Scientist: This site on a DUF4879 domain-containing protein from Chromobacteriaceae mixes greasy side chains with charges and backbone groups, so a nanobody must cover the former while satisfying the latter.

The target is: MKKKIAFYFALSFVVIHNAQAEDGDWIFVTRKVESPVVERAMAMAEAMRPSDDFMSQGKWAHAPLRDIPGGGEGYYALKQSGSIVKMGKGRIAYIATFKHINGSDESLGRYFVETKDCNRKKGRVWFGDVEGNANGNWGSFAIGDNTMNSHIAGILCNSYALTKNNKN

The starting nanobody is: QVQLAETGGGLVQPGGARTLSCAASESISRFIGMGWYRQAPGKPRELVAEIRFDGGTNYGDSLKGRFTISRDNAANTVNLQMNNLAPEDTALYYCNAGLLTLRGVLDYWGQGTQVTVSS

Computed backbone of the complex, before any changes:
């Protein structure tokens, strides 16, 4: 059942407007943490690169935009891209635009969690394409288990909670 | 509701050491990062140390390697080891945790724990 919901999402999602998405509009969400050996190799490679990537020095208090080391895997979310969508039969999801980085590869997608799973703090995060069609691509999450899925679901659920409070 | 509780403050002699601990009411792995800030009377609050969910750390410039932040997932705490304390380290130390949203980070703060360095 849940694997077939992508059809209803494809035409109801807001189209991403290219002119509004800049490099500064992305929020770092999570990255894959490698073995200590690989982490040391990534750190050595970063230290040997030209200093122009060093411009983030002293900017820690701001949300870091370059937290995925070269060759690594991780996710960014587009600022303010979140919305509530209806899935039919009284089911509601929270969806947003994400960028997936894996080495030199980038892809955009619209990922979502049913709001009941946010309330339960566990469930499935769905990895839709740019039109929101997930086609059975989901991962399990539990809030607090420190997996990439839990952080992706986390930003979705945290943002949904803000819409419910509406006073902020 | 996120609640943070600091422990480990108190009176310490110059050159001494202290470990501050911050316990969270929810899994510390829920946050994008946690850290410690401090504020002395009449001074602005300043970063002491922070640790991200992936283990990355950052320290305030004036600490000269004397402080170390660590995460204890089993105890669900974030700890600050402070060494070679001096009178200028006297301050109220606050635990901070950041909850990531699409509009930015929501900061949660503890009540603070006083560290006083005096002879």
């Amino acid at each position: 059942m849940k694997k077939k919901i992508a059809f209803y999402f494809a035409l109801s999602f807001v189209v991403i407007h290219n002119a509004q998405a800049e490099d500064g509009d992305w929020i770092f969400v999570t990255r894959k943490v490698e073995s200590p050996v690989v982490e040391r190799a990534m750190a050595m490679a970063e230290a040997m690169r030209p200093s122009d990537d060093f411009m983030s020095q002293g900017k820690w208090a701001h949300a870091p935009l370059r937290d995925i080391p070269g060759g690594g895997e991780g996710y960014y979310a587009l600022k303010q891209s979140g919305s509530i969508v209806k899935m039919g039969k009284g089911r509601i999801a929270y969806i947003a635009t994400f960028k997936h980085i894996n080495g030199s590869d980038e892809s955009l997608g619209r990922y979502f969690v049913e709001t009941k799973d946010c309330n339960r703090k566990k469930g499935r995060v769905w990895f839709g394409d740019v039109e929101g069609n997930a086609n059975g691509n989901w991962g399990s999450f539990a809030i607090g288990d420190n997996t990439m899925n839990s952080h992706i679901a986390g930003i979705l659920c945290n943002s949904y909670a803000l819409t419910k409070n509406n006073k902020n | 509701q996120v609640q943070l509780a600091e422990t480990g403050g108190g009176l310490v002699q110059p050159g001494g050491a202290r470990t501050l601990s911050c316990a969270a009411s929810e899994s510390i792995s829920r946050f994008i990062g946690m850290g410690w800030y401090r504020q002395a009377p009449g001074k602005p609050r300043e970063l002491v140390a922070e640790i991200r969910f992936d283990g990355g750390t950052n320290y305030g410039d004036s600490l000269k390697g004397r402080f170390t932040i660590s995460r204890d997932n089993a105890a669900n705490t974030v700890n600050l080891q402070m060494n070679n304390l001096a009178p200028e380290d006297t301050a109220l130390y606050y635990c901070n945790a950041g909850l990531l949203t699409l509009r930015g980070v929501l900061d949660y703060w503890g009540q603070g724990t006083q560290v006083t360095v005096s002879s």

Colleague: Every structure and outcome here comes from computing and comparing predicted interfaces, with nothing measured. Numbering is sequential along each chain. Initially, the binder's CDR3 loop sets Leu100 and Leu102 against target Ile155, while CDR1 reaches target Asn158 and CDR2 meets target Trp60 and His151.

Scientist: Is Arg30Phe with Arg52Leu predicted to bind better or worse than the start?

Colleague: Far worse. Binder Arg30 hydrogen-bonds to target Asn158, and binder Arg52 grazes target Trp60. The variant cannot be placed reliably, so its contacts offer no explanation.

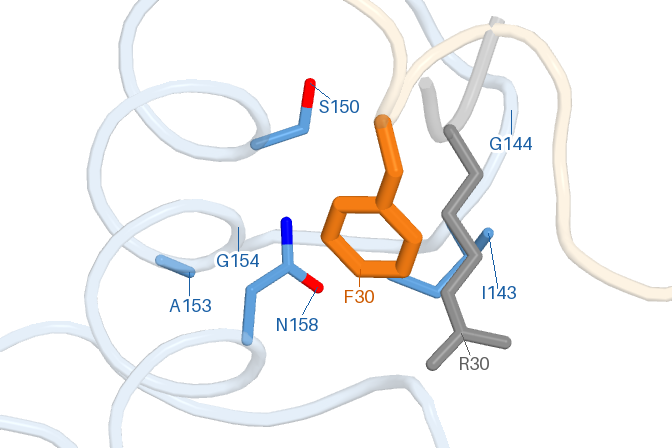
Arg30Phe near target Ile143 and Asn158, with the old side chain gray, the new one orange and target residues blue. The close-ups each come from a single predicted structure, whose polar contacts are dashed; the text counts only contacts that most of the models share.

Scientist: What's the likely effect of Ile32Ser with Leu100Thr?

Colleague: A large loss in predicted binding. Binder Ile32 has no steady partner, but Leu100 nestles among target Ile27, Val29 and Ile155. Threonine may be too small and polar there, though the variant's placement is uncertain.

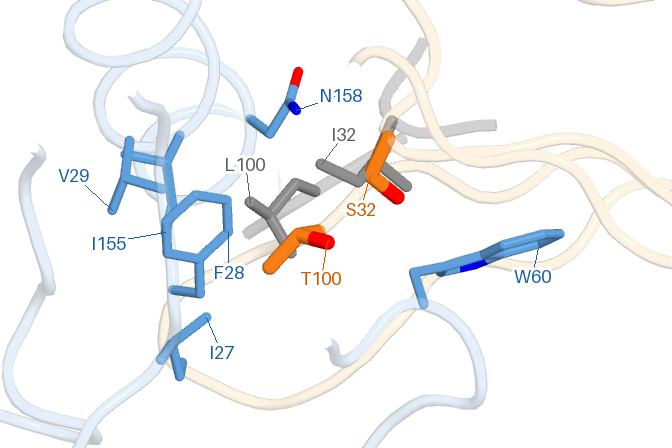
Leu100Thr and Ile32Ser with target Ile27, Val29, Trp60 and Ile155.

Scientist: True or false: Arg30Phe with Phe53Tyr costs predicted binding.

Colleague: True, it falls. Binder Phe30 meets target Ile143 and bonds to Asn158 through its backbone. Binder Tyr53 stays against target His151 but lacks its predecessor's backbone hydrogen bond to Asn146, which may contribute.

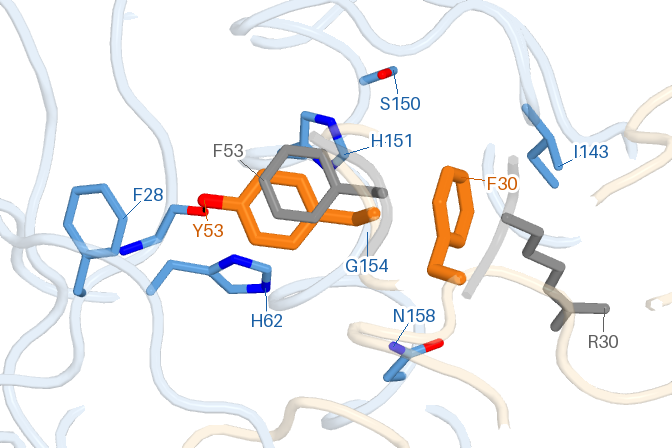
Phe53Tyr and Arg30Phe with target Ile143, His151 and Asn158.

Scientist: I'm considering ordering Thr101Val with Gly104Pro. Better or worse?

Colleague: Much worse; predicted binding drops. In CDR3, Thr101 rests on target Leu162 and Gly104 brushes target Ile27. No dependable arrangement emerges afterward; proline might restrict the loop's shape.

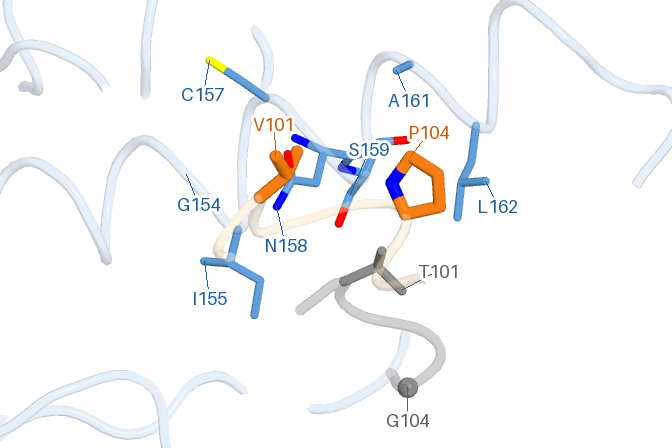
Thr101Val and Gly104Pro laid onto the earlier pose, near target Asn158 and Leu162.

Scientist: What should I expect from Phe53Arg with Arg103Glu?

Colleague: A gain in binding is predicted, and both enter the working design. Binder Arg53 keeps the contact with target His151 and hydrogen-bonds to the backbone of Val29, which a phenylalanine side chain cannot do. Binder position 103, previously unengaged, skims target Ile27 and Gln80.

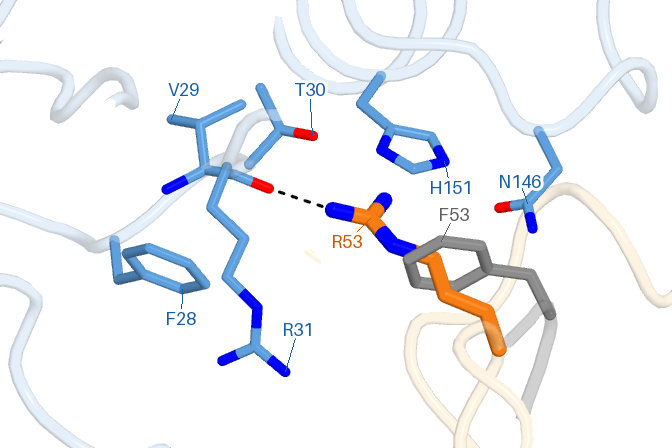
Phe53Arg beside target Val29 and His151.

Scientist: True or false: Arg30Phe with Glu50Lys weakens modelled binding.

Colleague: False; it strengthens, and both are kept. Binder Arg30 sits near target Lys121, a like charge, whereas Phe30 lies against that lysine and Ile143, plausibly relieving repulsion. Binder Lys50 retains the contact with target Trp60, adding a salt bridge to target Asp52 and a hydrogen bond to Lys59's backbone.

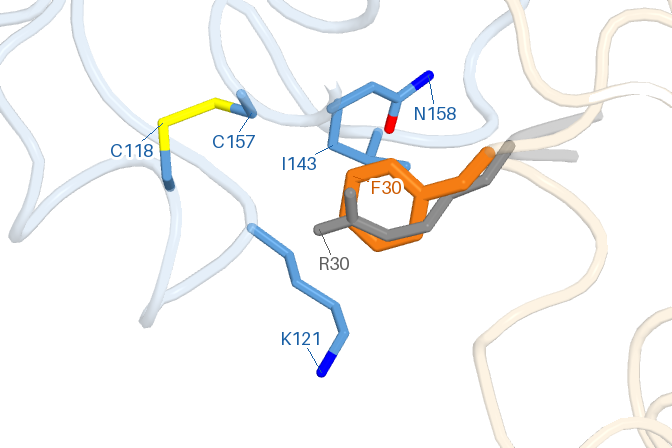
Arg30Phe beside target Lys121, Ile143 and Asn158.

Scientist: Does Asp54Thr with Thr57Phe bind better or worse than this working design?

Colleague: Far worse, by prediction. In CDR2, position 54 trades a faint contact with target Asn146 for a hydrogen bond to Glu46, and the previously free position 57 grazes target Ala47. The binder shifts, losing contacts with target Ile143, Lys121 and Lys59, which may outweigh its new ones.

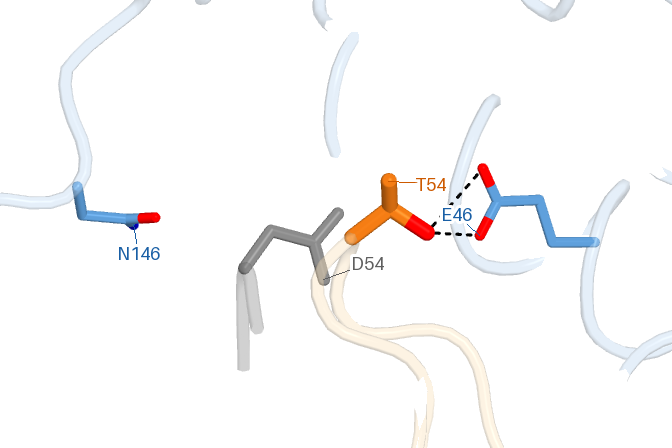
Asp54Thr with target Glu46 and Asn146.

Scientist: What's the likely effect of Leu102Lys with Glu103Val?

Colleague: A steep loss in modelled binding. Binder Glu103 is peripheral, but Leu102 fits against target Ala96, Ile155 and Ser159 and pairs backbones with Gln80. Burying a charge there is probably costly, although the variant has no trustworthy placement.

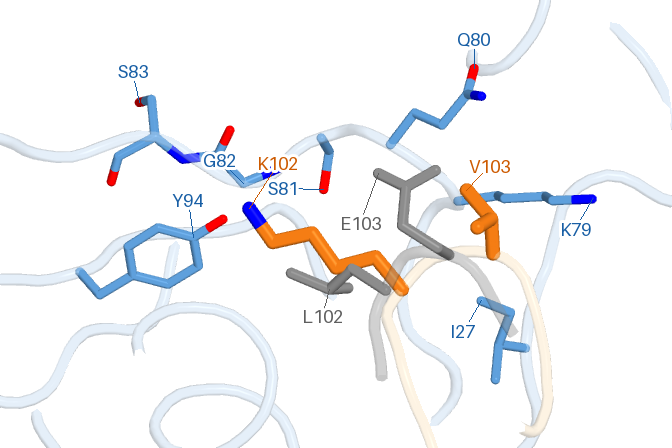
Leu102Lys and Glu103Val laid onto the earlier pose, near target Gln80 and Tyr94.

Scientist: True or false: Gly33Glu with Glu103Asn sacrifices predicted binding.

Colleague: True, some is lost. Binder Glu33 presses on target Trp60, which glycine only brushes, while binder Lys50 loses that ring, suggesting competition for space. Binder position 103 remains marginal.

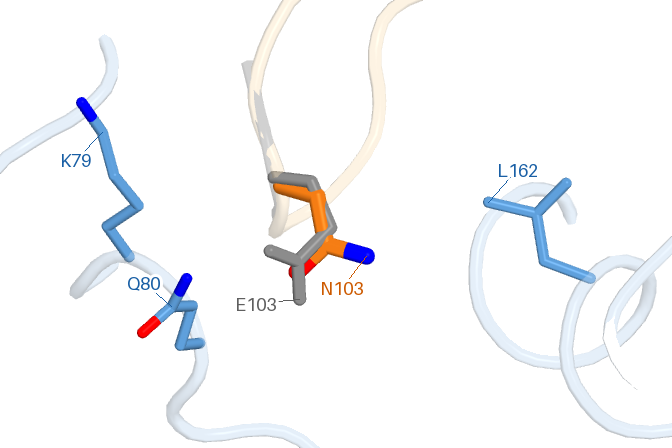
Glu103Asn near target Lys79, Gln80 and Leu162.

Scientist: Would Phe30Tyr with Leu100Trp be a better or worse order?

Colleague: Worse; predicted binding drops sharply. Binder Tyr30 keeps target Ile143 but loses Lys121. Binder Trp100 reaches beyond target Ile155 to Val29, His151 and Phe28's backbone. The added bulk may drive the accompanying shift, which breaks hydrogen bonds to target Lys59.

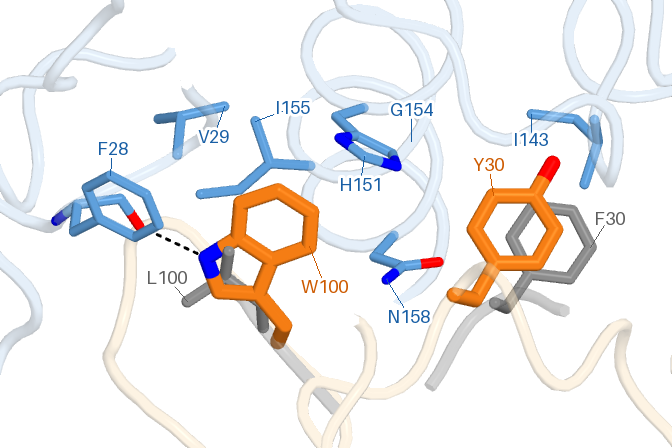
Leu100Trp and Phe30Tyr with target Phe28, Ile143 and Ile155.

Scientist: What does Ser29Ala with Gly56Arg do?

Colleague: It brings a gain in predicted binding, so both join the working design. Binder position 29 touches target Ile143 either way. Binder Arg56 reaches target Ala43 and forms a salt bridge with Glu46, where glycine has no lasting contact. That seems the likelier contributor, but this step doesn't separate them.

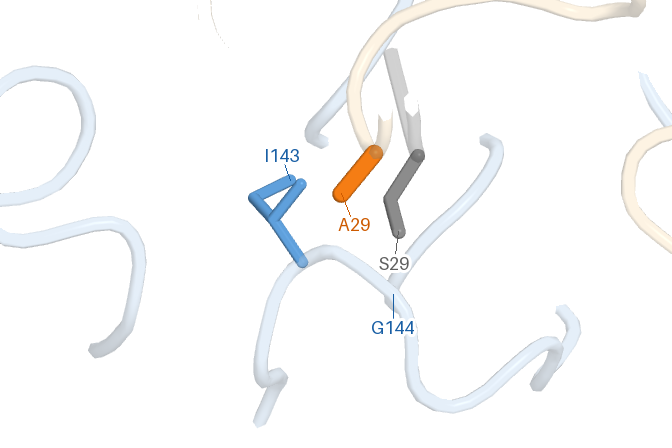
Ser29Ala beside target Ile143 and Gly144.

Scientist: True or false: Lys50Glu with Arg53Phe lowers computed binding.

Colleague: True, by a lot. These reversions remove the binder's hydrogen bonds to the target backbone at Lys59 and Val29 and loosen its contact with Trp60, though target His151 stays covered. Neither replacement side chain normally donates hydrogen bonds, which probably matters.

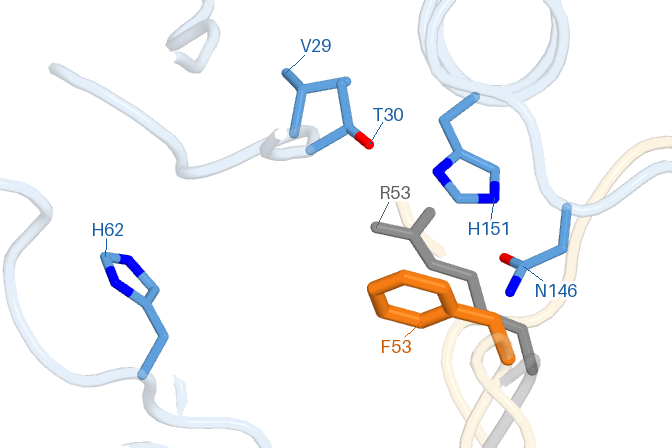
Arg53Phe near target Val29 and His151.

Scientist: Is Ile51Tyr with Leu100Gln better or worse?

Colleague: Far worse in predicted binding. Binder position 51 loses its light touch on target Trp60. Binder Gln100 keeps target Ile155 and bonds to Phe28's backbone, but an amide may suit these greasy surroundings poorly. Binder Arg56 also ends up near the like charge of target Arg31.

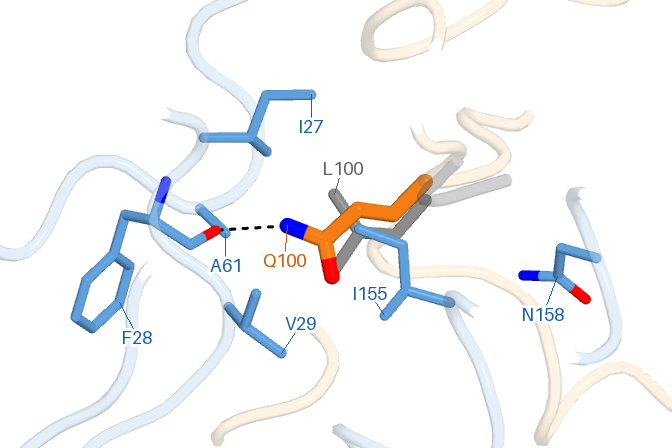
Leu100Gln among target Ile27, Phe28 and Ile155.

Scientist: What's the likely result of Asp54Leu with Thr101Ile?

Colleague: A large loss in binding is expected. Binder position 54 goes from skimming target Asn146 to lying against Arg31, and binder Ile101 extends beyond target Leu162 to Asn158 and Ser159. Those additions don't explain the loss; the departure of binder Tyr37 and Arg45 from target Phe54 might.

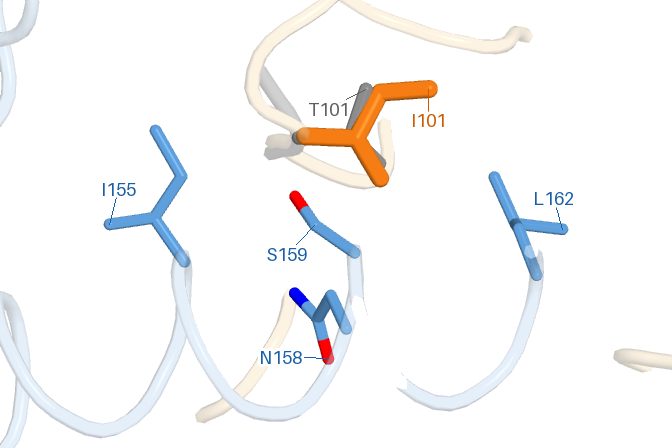
Thr101Ile beside target Asn158, Ser159 and Leu162.

Scientist: True or false: Gly33Pro with Arg53Lys costs predicted binding.

Colleague: True, heavily. Binder position 33 exchanges a glancing contact with target Trp60 for Phe54 and Met55, and the nanobody moves. Binder Lys53 keeps target His151 but misses Val29's backbone, suggesting that positive charge alone is insufficient.

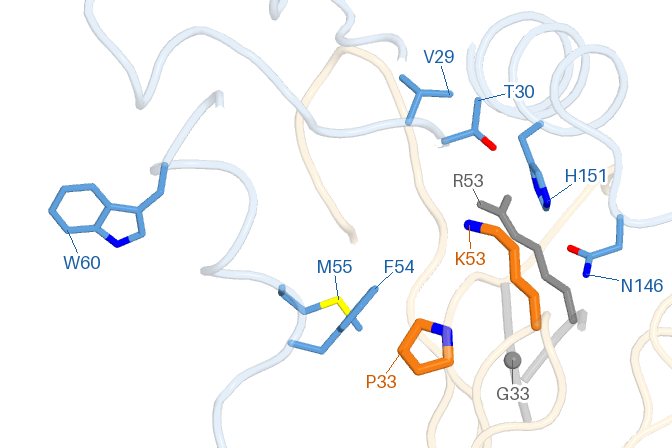
Arg53Lys and Gly33Pro with target Val29, Phe54, Met55 and His151.

Scientist: Suppose I order Asn96Trp with Gly98Phe. Better or worse?

Colleague: Much worse; expected binding falls. Both original CDR3 residues lightly touch target Trp60. Their replacements instead meet target Ser51, faintly, and Phe54. The rings may be too bulky, since the binder repositions and CDR1 loses contacts with target Lys121 and Ile143.

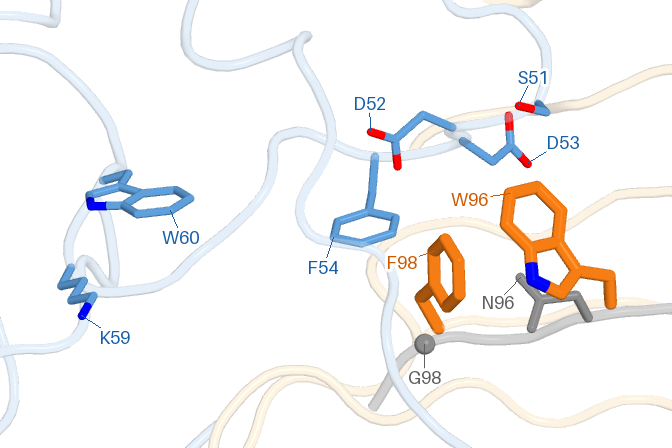
Asn96Trp and Gly98Phe with target Ser51, Phe54 and Trp60.

Scientist: What's expected of Arg53Tyr with Gly98Asp?

Colleague: A loss in computed binding. Binder Tyr53 bonds to the target backbone at Gly144 instead of Val29, and binder position 98 moves from target Trp60 to Ser56. The pose changes, taking binder Phe30 off target Lys121, which may offset the new contacts.

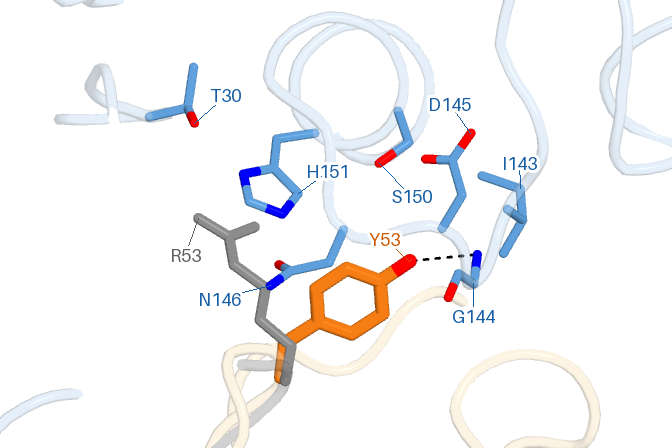
Arg53Tyr near target Gly144, Asn146 and His151.

Scientist: True or false: Ala29Gln with Asn96Gln reduces modelled binding.

Colleague: True, it declines. Binder position 29 swaps target Ile143 for Gly144, and binder position 96 grazes target Met55 instead of Lys59 and Trp60. Binder Arg52 loses hydrogen bonds to the target backbone at Trp60 and Ala61, and new salt bridges apparently don't compensate.

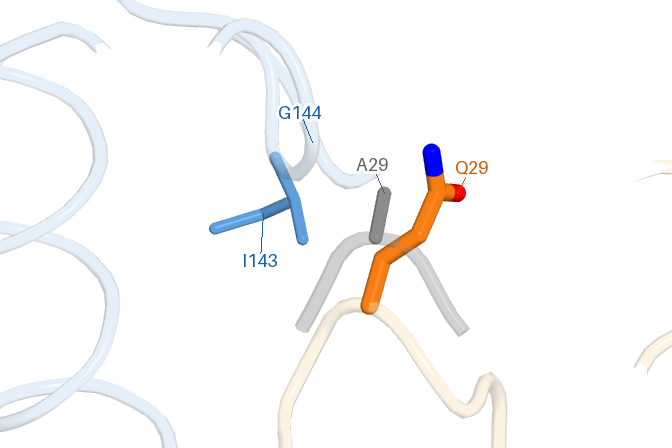
Ala29Gln beside target Ile143 and Gly144.

Scientist: Which design is best overall?

Colleague: The one carrying Ser29Ala, Arg30Phe, Glu50Lys, Phe53Arg, Gly56Arg and Arg103Glu, predicted to bind far better than the start. Its sequence is: QVQLAETGGGLVQPGGARTLSCAASESIAFFIGMGWYRQAPGKPRELVAKIRRDGRTNYGDSLKGRFTISRDNAANTVNLQMNNLAPEDTALYYCNAGLLTLEGVLDYWGQGTQVTVSS

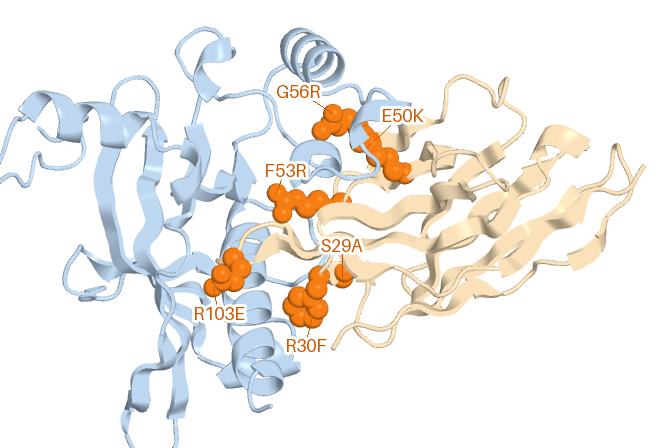
The whole final complex, target pale blue and binder pale orange, with side chains that differ from the start as orange spheres.

Scientist: What does this target want from a binder?

Colleague: The predictions favor CDR3 leucines at 100 and 102 against target Ile155, with binder Thr101 on target Leu162. In CDR2 they favor long, positive hydrogen-bond donors: Lys50, Arg52 and Arg53 for the target's backbone, and Arg56 for target Glu46. Binder Phe30 suits target Lys121 and Ile143, though it features in a gain only alongside binder Lys50 and Arg53. Framework residues cover target Phe54.

Because the mutations come in pairs, individual roles remain inferences. Still, the predictions favor keeping binder positions 29, 33, 96 and 98 small, retaining Asp54, and avoiding polar or oversized replacements for those leucines. They also argue against adding contacts at the expense of the existing hold around target Lys59, Trp60 and Lys121.